# Substitutions at a nanobody interface with a RidA family protein

The starting design was a 124-residue nanobody that rested its CDR2 loop against helices of the target, a RidA family protein from Pseudomonadota. All structures and binding effects were computed, not measured, and may be mistaken.

Target sequence: HPSPDVKVQTAKVLEKIDGFLEQAGIDKTRLVSAQVWLADIARDFAGMNEVWDAWVPAGHAPARATVEAKLAAPHLLVEIAVVAAQR

Starting design: QVQLVETGGGLVQPGGSLRLSCTASGFKFKKYDMNWVRQAPGKGLEWLSLIFTIANIPSYADSVKGRFTISRDNAKNTLYLQMNSLQPDDTAVYFCARSNEDSDGVYDLDFAHWGQGTQVTVSS

Co-folded model of the target and the binder:
Amino acid sequence: HPSPDVKVQTAKVLEKIDGFLEQAGIDKTRLVSAQVWLADIARDFAGMNEVWDAWVPAGHAPARATVEAKLAAPHLLVEIAVVAAQR
Amino acid sequence: QVQLVETGGGLVQPGGSLRLSCTASGFKFKKYDMNWVRQAPGKGLEWLSLIFTIANIPSYADSVKGRFTISRDNAKNTLYLQMNSLQPDDTAVYFCARSNEDSDGVYDLDFAHWGQGTQVTVSS
Repeated sequence: HPSPDVKVQTAKVLEKIDGFLEQAGIDKTRLVSAQVWLADIARDFAGMNEVWDAWVPAGHAPARATVEAKLAAPHLLVEIAVVAAQR
Repeated sequence: QVQLVETGGGLVQPGGSLRLSCTASGFKFKKYDMNWVRQAPGKGLEWLSLIFTIANIPSYADSVKGRFTISRDNAKNTLYLQMNSLQPDDTAVYFCARSNEDSDGVYDLDFAHWGQGTQVTVSS
């Protein structure tokens, strides 16, 4: 089972995003935008941001929108999608 | 060749503390989540803790929360486990293990790379 801690789930998602960027031959400095969905924004916004802020490279933060939504499975707390620019 | 070497095990009295180290070589240590797992005499493997590459965020099994602290030093390619308030049922061989690149779960014991283990014995 995925961890019920939003920080753990956020870290796992961001690690996967780093892997996808690496496969594409780029890194997170090429990110243009990000969408973050939280199952419970009042509870989990701060914890998600703690991990996000540690991950985002200085001077290269993407435009981000964060909203509350019902996610694909009941134990999921966070989902993140990103858009990156090719070289 | 991926190598993981645990040190720091030994005999300790109940209530005591011990710090384990796991020195890594043969891979880019900072790129991988790292785990501690133990095996008590006659028992199966028990996952204990994970530390993520991102912000060194830790995760712990309920059995060790509040007593054990995982940490890492990427400059030294070393993973640590600080164990406090040790009791006889913490007696086990302790292994470090590197998370697989495709791992989706904190409790996944199907690691491809393990250390040899270090014995911790908690006894009067």

Numbering is sequential along each chain, and residues are the binder's unless marked as the target's. Phe52 lay against target Val8, Ala11, Lys12 and Glu15, Ile54 against target Ala11, Leu14, Glu15 and Trp55, and Ile57 against target Val51.

## Trial 1: D33W+T53N

Asp33 in CDR1 sat near the like-charged target Glu15, to which Thr53 hydrogen-bonded. With D33W+T53N swapped in, predicted binding stayed about the same, and the starting design was retained. In a shifted pose, Trp33 covered target Ala11, Lys12 and Glu15, while Asn53 made no lasting contact. New packing may have offset the lost hydrogen bond.

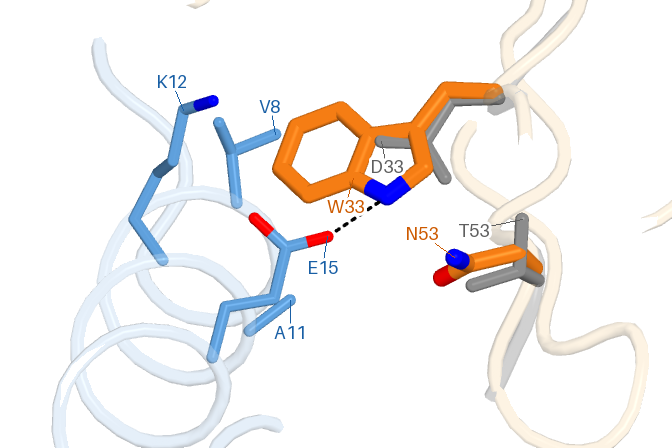
D33W+T53N in the new pose, with old side chains gray, new ones orange, and target Val8, Ala11, Lys12 and Glu15 blue. Each close-up shows one of several predicted models, with close polar atoms joined by dashes; the text follows the consensus of the predictions, so the two can differ.

## Trial 2: I57E

Ile57 contacted target Val51. I57E gave a worse predicted binder and was dropped. No reliable pose emerged, but a carboxylate would plausibly suit this nonpolar contact poorly.

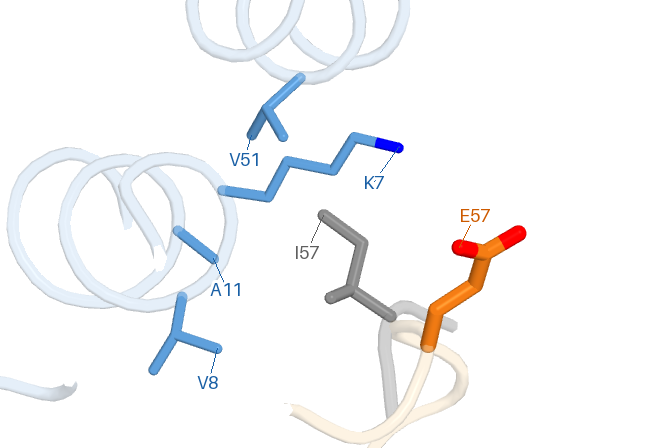
I57E with target Lys7, Val8, Ala11 and Val51.

## Trial 3: A55L+V106P

Ala55 grazed target Ala54, and Val106 in CDR3 grazed target Ser3 and Val8. A55L+V106P favored binding in the model and was carried forward. The pose shifted, with Leu55 reaching target Glu50 and Ala54, and Ser59 meeting target Val8. Pro106 had no persistent contact. Leucine's reach or proline's rigidity could have helped.

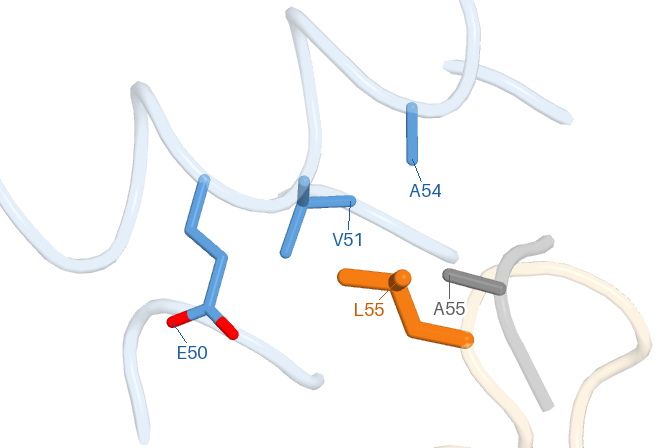
A55L with target Glu50, Val51 and Ala54.

## Trial 4: D33H+I57V

Asp33 remained near target Glu15, and Ile57 touched target Val8 and Val51. Per the model, D33H+I57V probably lowered affinity sharply, and it was discarded. Without a dependable pose, contacts could not explain the loss.

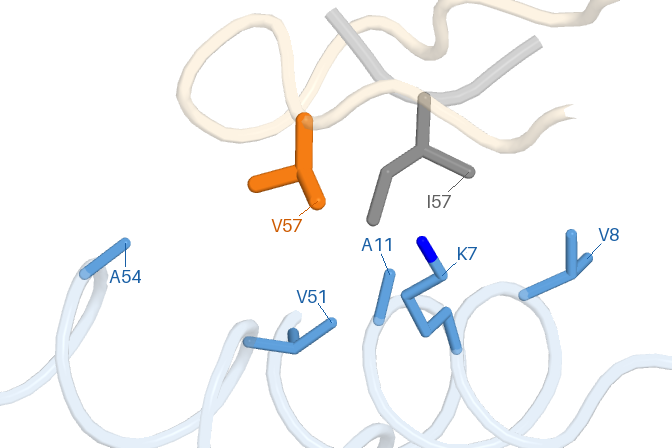
I57V with target Lys7, Val8, Ala11 and Val51.

## Trial 5: L55Y+D104T

Leu55 rested on target Glu50 and Ala54, while Asp104 brushed target Lys16. Versus the best design so far, L55Y+D104T was predicted to bind far worse and was dropped. Its placement was uncertain. Tyrosine's bulk or the loss of an acid near lysine may have been responsible.

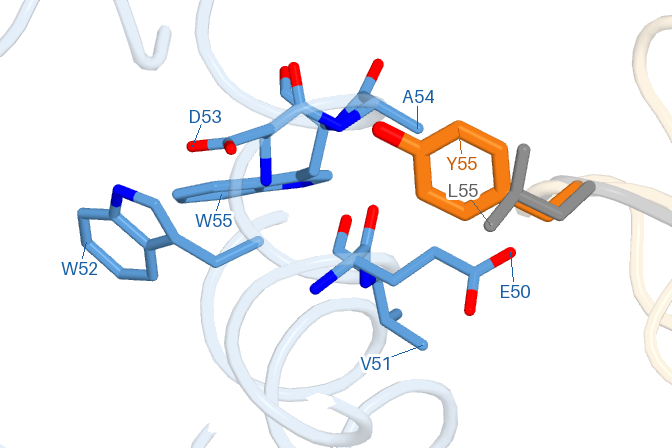
L55Y laid onto the earlier pose, with target Glu50, Val51, Ala54 and Trp55.

## Trial 6: G105D

Gly105 had no stable target contact. G105D made the modelled binder stick more tightly and was kept. Asp105 lightly touched target His1, and Tyr107 gained packing against target Pro2. Replacing flexible glycine with a hydrogen-bond acceptor may have steadied CDR3 against this target loop.

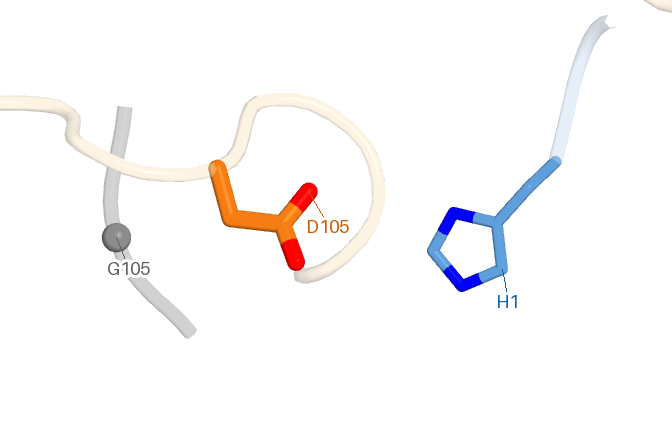
G105D in the new pose, with target His1.

## Trial 7: F52L+T53A+I57V

Phe52 covered target Val8, Ala11, Lys12 and Glu15, Thr53 skimmed target Glu15, and Ile57 met target Lys7, Val8 and Val51. Swapping in F52L+T53A+I57V produced a stronger predicted binder, which was carried forward.

Leu52 held target Val8 and Lys12, Ala53 still skimmed target Glu15, and Val57 met target Lys7, Val8 and Ala11. Asp33 gained a salt bridge to target Lys12, and Ile54 added contacts with target Leu14 and Glu15. Together, the smaller side chains may have let the helix seat closer. Valine's acceptance here suggested that D33H had been the liability in trial 4, although the backgrounds differed.

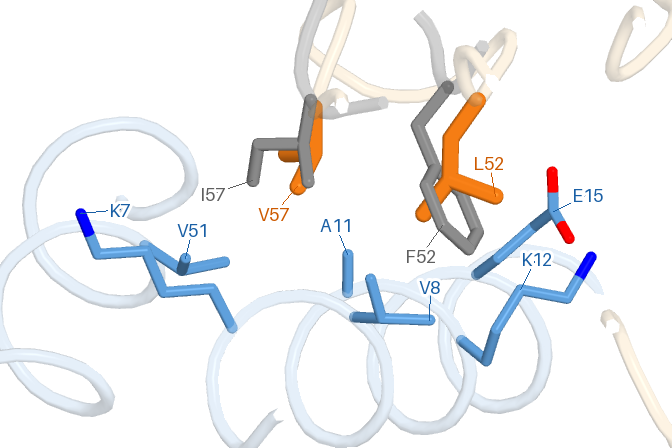
F52L+I57V with target Lys7, Val8, Ala11 and Lys12.

## Trial 8: D33W+L52D+P106W

Asp33 paired with target Lys12, Leu52 touched target Val8 and Lys12, and Pro106 now met target Val8. D33W+L52D+P106W gave a far worse predicted binder and was discarded. No pose was trustworthy, but removing a salt bridge and putting charge into a nonpolar contact were plausible costs.

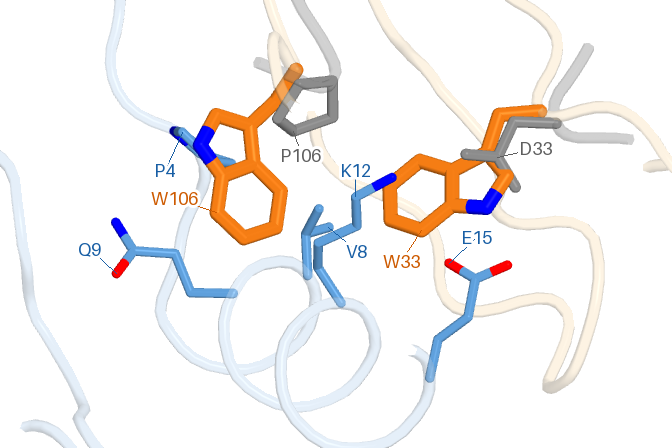
D33W+P106W with target Pro4, Val8, Lys12 and Glu15.

## Trial 9: L52M+A53R

Leu52 lay on target Val8 and Lys12, and Ala53 just reached target Glu15. Applied to the best design so far, L52M+A53R strongly disfavored predicted binding and was dropped. Met52 contacted target Ala11 and Lys12, and Arg53 formed a salt bridge with target Glu15. That bridge apparently could not repay the packing lost between position 52 and target Val8, and between Leu55 and target Trp55.

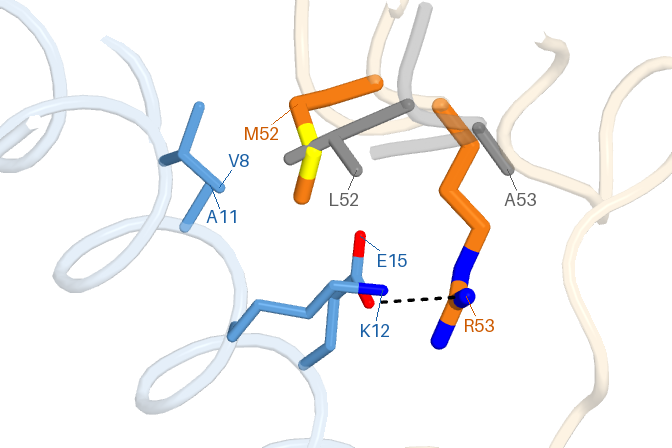
L52M+A53R with target Val8, Ala11, Lys12 and Glu15.

## Trial 10: I54K+V57Y

Ile54 sat against target Ala11, Leu14 and Glu15, and Val57 against target Lys7, Val8 and Ala11. Per the model, I54K+V57Y probably reduced affinity greatly, and it was not kept. Tyr57 hydrogen-bonded to target Lys7, but Lys54 retained only target Glu15, and Leu55 left target Ala54 and Trp55. Lost hydrophobic packing likely outweighed the polar gain.

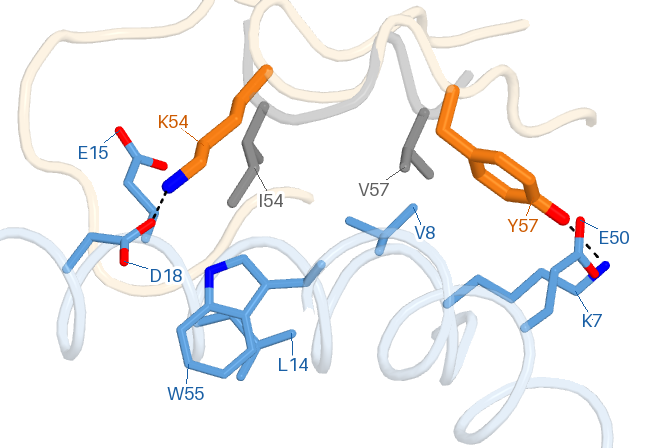
I54K+V57Y with target Lys7, Leu14, Glu15 and Glu50.

## Trial 11: I54F+L55W

Ile54 contacted target Ala11, Leu14 and Glu15, while Leu55 contacted target Ala54 and Trp55. I54F+L55W was computed to bind far worse than the best design so far and was dropped. Phe54 kept isoleucine's partners and added target Trp55, but the new tryptophan met only target Ala54, and Val57 lost target Val8. The rings may have been too bulky for CDR2 to seat evenly.

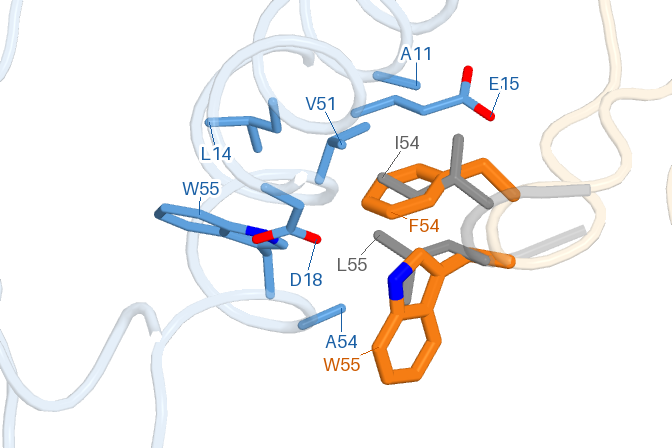
I54F+L55W with target Ala11, Leu14, Ala54 and Trp55.

## Trial 12: L55R+D104A

Leu55 lay against target Ala54 and Trp55, and Asp104 now formed a salt bridge with target Lys16. L55R+D104A made the modelled binder stick far less tightly and was discarded. Its pose was unresolved, though losing both a hydrophobic side chain and a charge pair could explain the result.

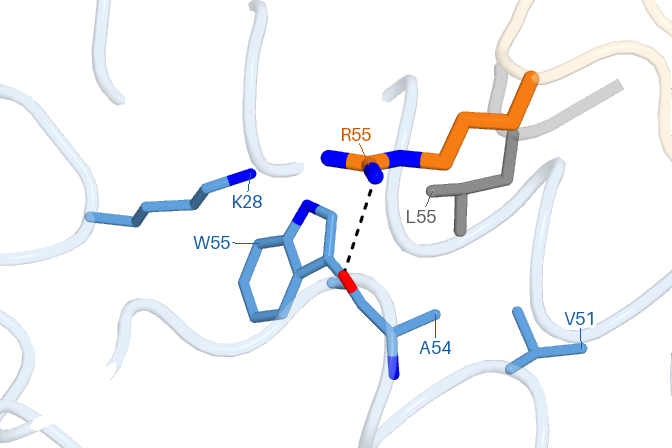
L55R with target Lys28, Val51, Ala54 and Trp55.

## Trial 13: E101P+F111G

Neither Glu101 nor Phe111 consistently touched the target. With E101P+F111G swapped in, the nanobody ended up a stronger predicted binder, and both substitutions were kept. Neither new residue made steady contact, but Tyr107 gained target Val8. The effect was probably indirect, perhaps through the shape of CDR3.

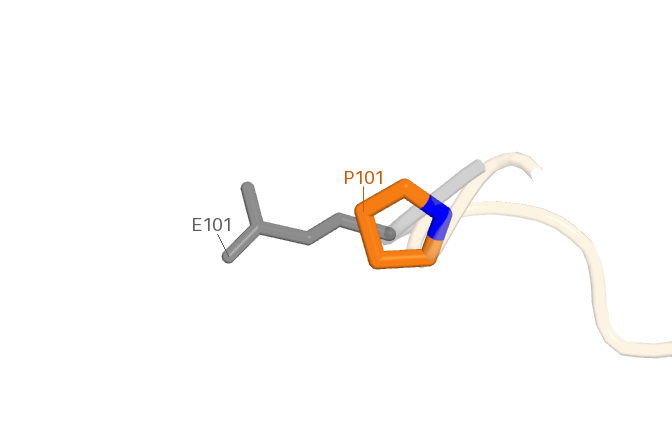
E101P, with no target residue near enough to draw.

## Trial 14: L55V+S59Y+D104W

Leu55 touched target Ala54 and Trp55, Ser59 grazed target Asp5 and Val8, and Asp104 paired with target Lys16. L55V+S59Y+D104W yielded a much worse predicted binder and was dropped. Val55 met target Val51 and Ala54, and Tyr59 met target Val8, but Trp104 made only glancing contacts. The missing salt bridge and reduced packing by Leu52 and Val57 may both have mattered.

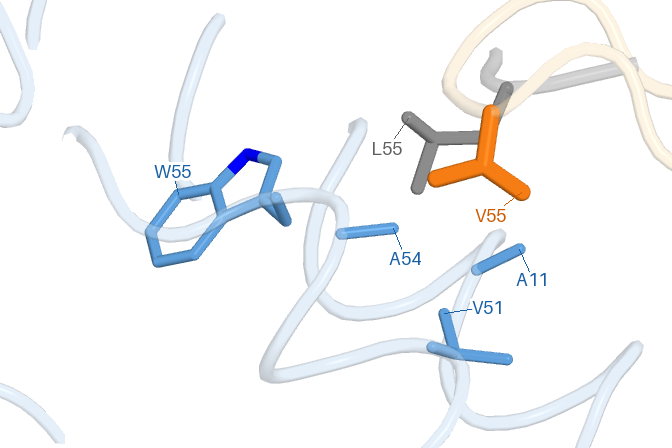
L55V with target Ala11, Val51, Ala54 and Trp55.

## Trial 15: L55V+S103D+D108S

Leu55 rested on target Ala54 and Trp55, whereas Ser103 and Asp108 had no regular target partners. L55V+S103D+D108S heavily disfavored binding in the model and was not kept. Val55 preserved leucine's contacts, Asp103 brushed target Lys12, and Ser108 stayed unengaged. However, Leu52 lost target Lys12, and Val57 lost target Val8 and Ala11, suggesting a poorer overall fit of CDR2.

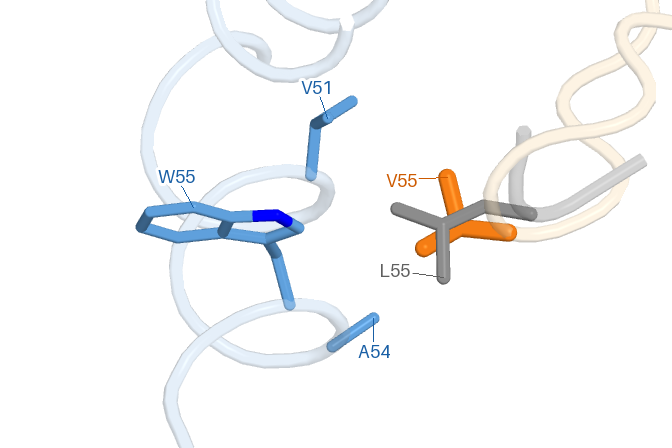
L55V with target Val51, Ala54 and Trp55.

## Trial 16: L55F+S59Y

Leu55 met target Ala54 and Trp55, and Ser59 skimmed target Asp5 and Val8. Per the model, L55F+S59Y probably cut affinity steeply, and it was discarded. No credible pose was found, so crowding by the rings remained a conjecture.

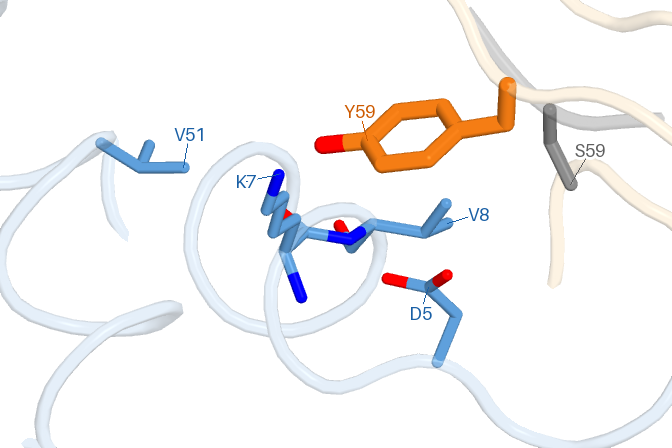
S59Y with target Asp5, Lys7, Val8 and Val51.

## Trial 17: L55F+P106L+Y107R

Leu55 contacted target Ala54 and Trp55, Pro106 lay on target Lys12, and Tyr107 covered target Pro2 and Val8. Versus the best design so far, L55F+P106L+Y107R was predicted to bind far worse and was dropped. It could not be placed reliably, possibly because packing residues in both CDR2 and CDR3 had changed.

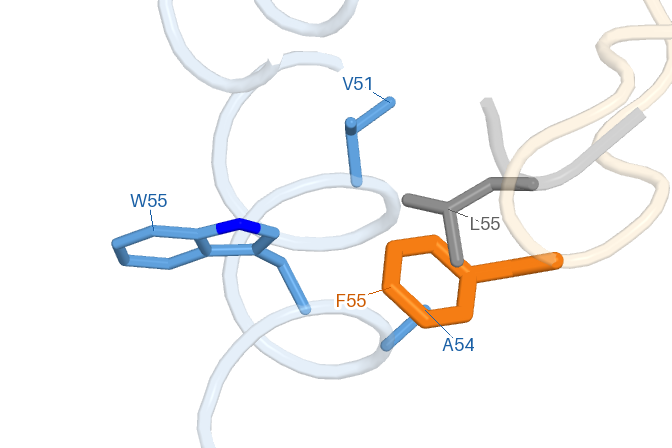
L55F with target Val51, Ala54 and Trp55.

## F52L+T53A+A55L+I57V+E101P+G105D+V106P+F111G

The best design overall combined the substitutions from trials 3, 6, 7 and 13. It had a confidently modelled interface and was predicted to bind far better than the start.

Final design: QVQLVETGGGLVQPGGSLRLSCTASGFKFKKYDMNWVRQAPGKGLEWLSLILAILNVPSYADSVKGRFTISRDNAKNTLYLQMNSLQPDDTAVYFCARSNPDSDDPYDLDGAHWGQGTQVTVSS

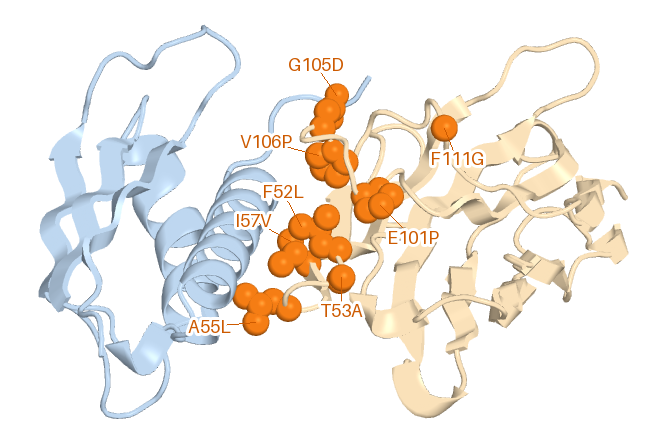
The final complex, with the target pale blue, the binder pale orange and side chains that differ from the start as orange spheres.

Against the target's helices, the predictions favored moderately sized aliphatic side chains in CDR2. These were Leu52 on target Val8 and Lys12, Ile54 on target Ala11, Leu14 and Glu15, Leu55 on target Ala54 and Trp55, and Val57 on target Lys7, Val8 and Ala11, with a small residue at position 53.

Around that core they favored acids, with Asp33 and Asp104 forming salt bridges to target Lys12 and Lys16, respectively, and Asp105 hydrogen-bonding to target His1. Rings completed the interface: Pro106 on target Lys12, Tyr107 on target Pro2 and Val8, and framework Trp47 on target Pro2.

The predictions disfavored charged or bulky aromatic replacements in the CDR2 core, and every variant that gave up Leu55 or Asp104. Most substitutions came in groups, so these preferences are inferences, but a new polar contact did not rescue designs that lost hydrophobic packing.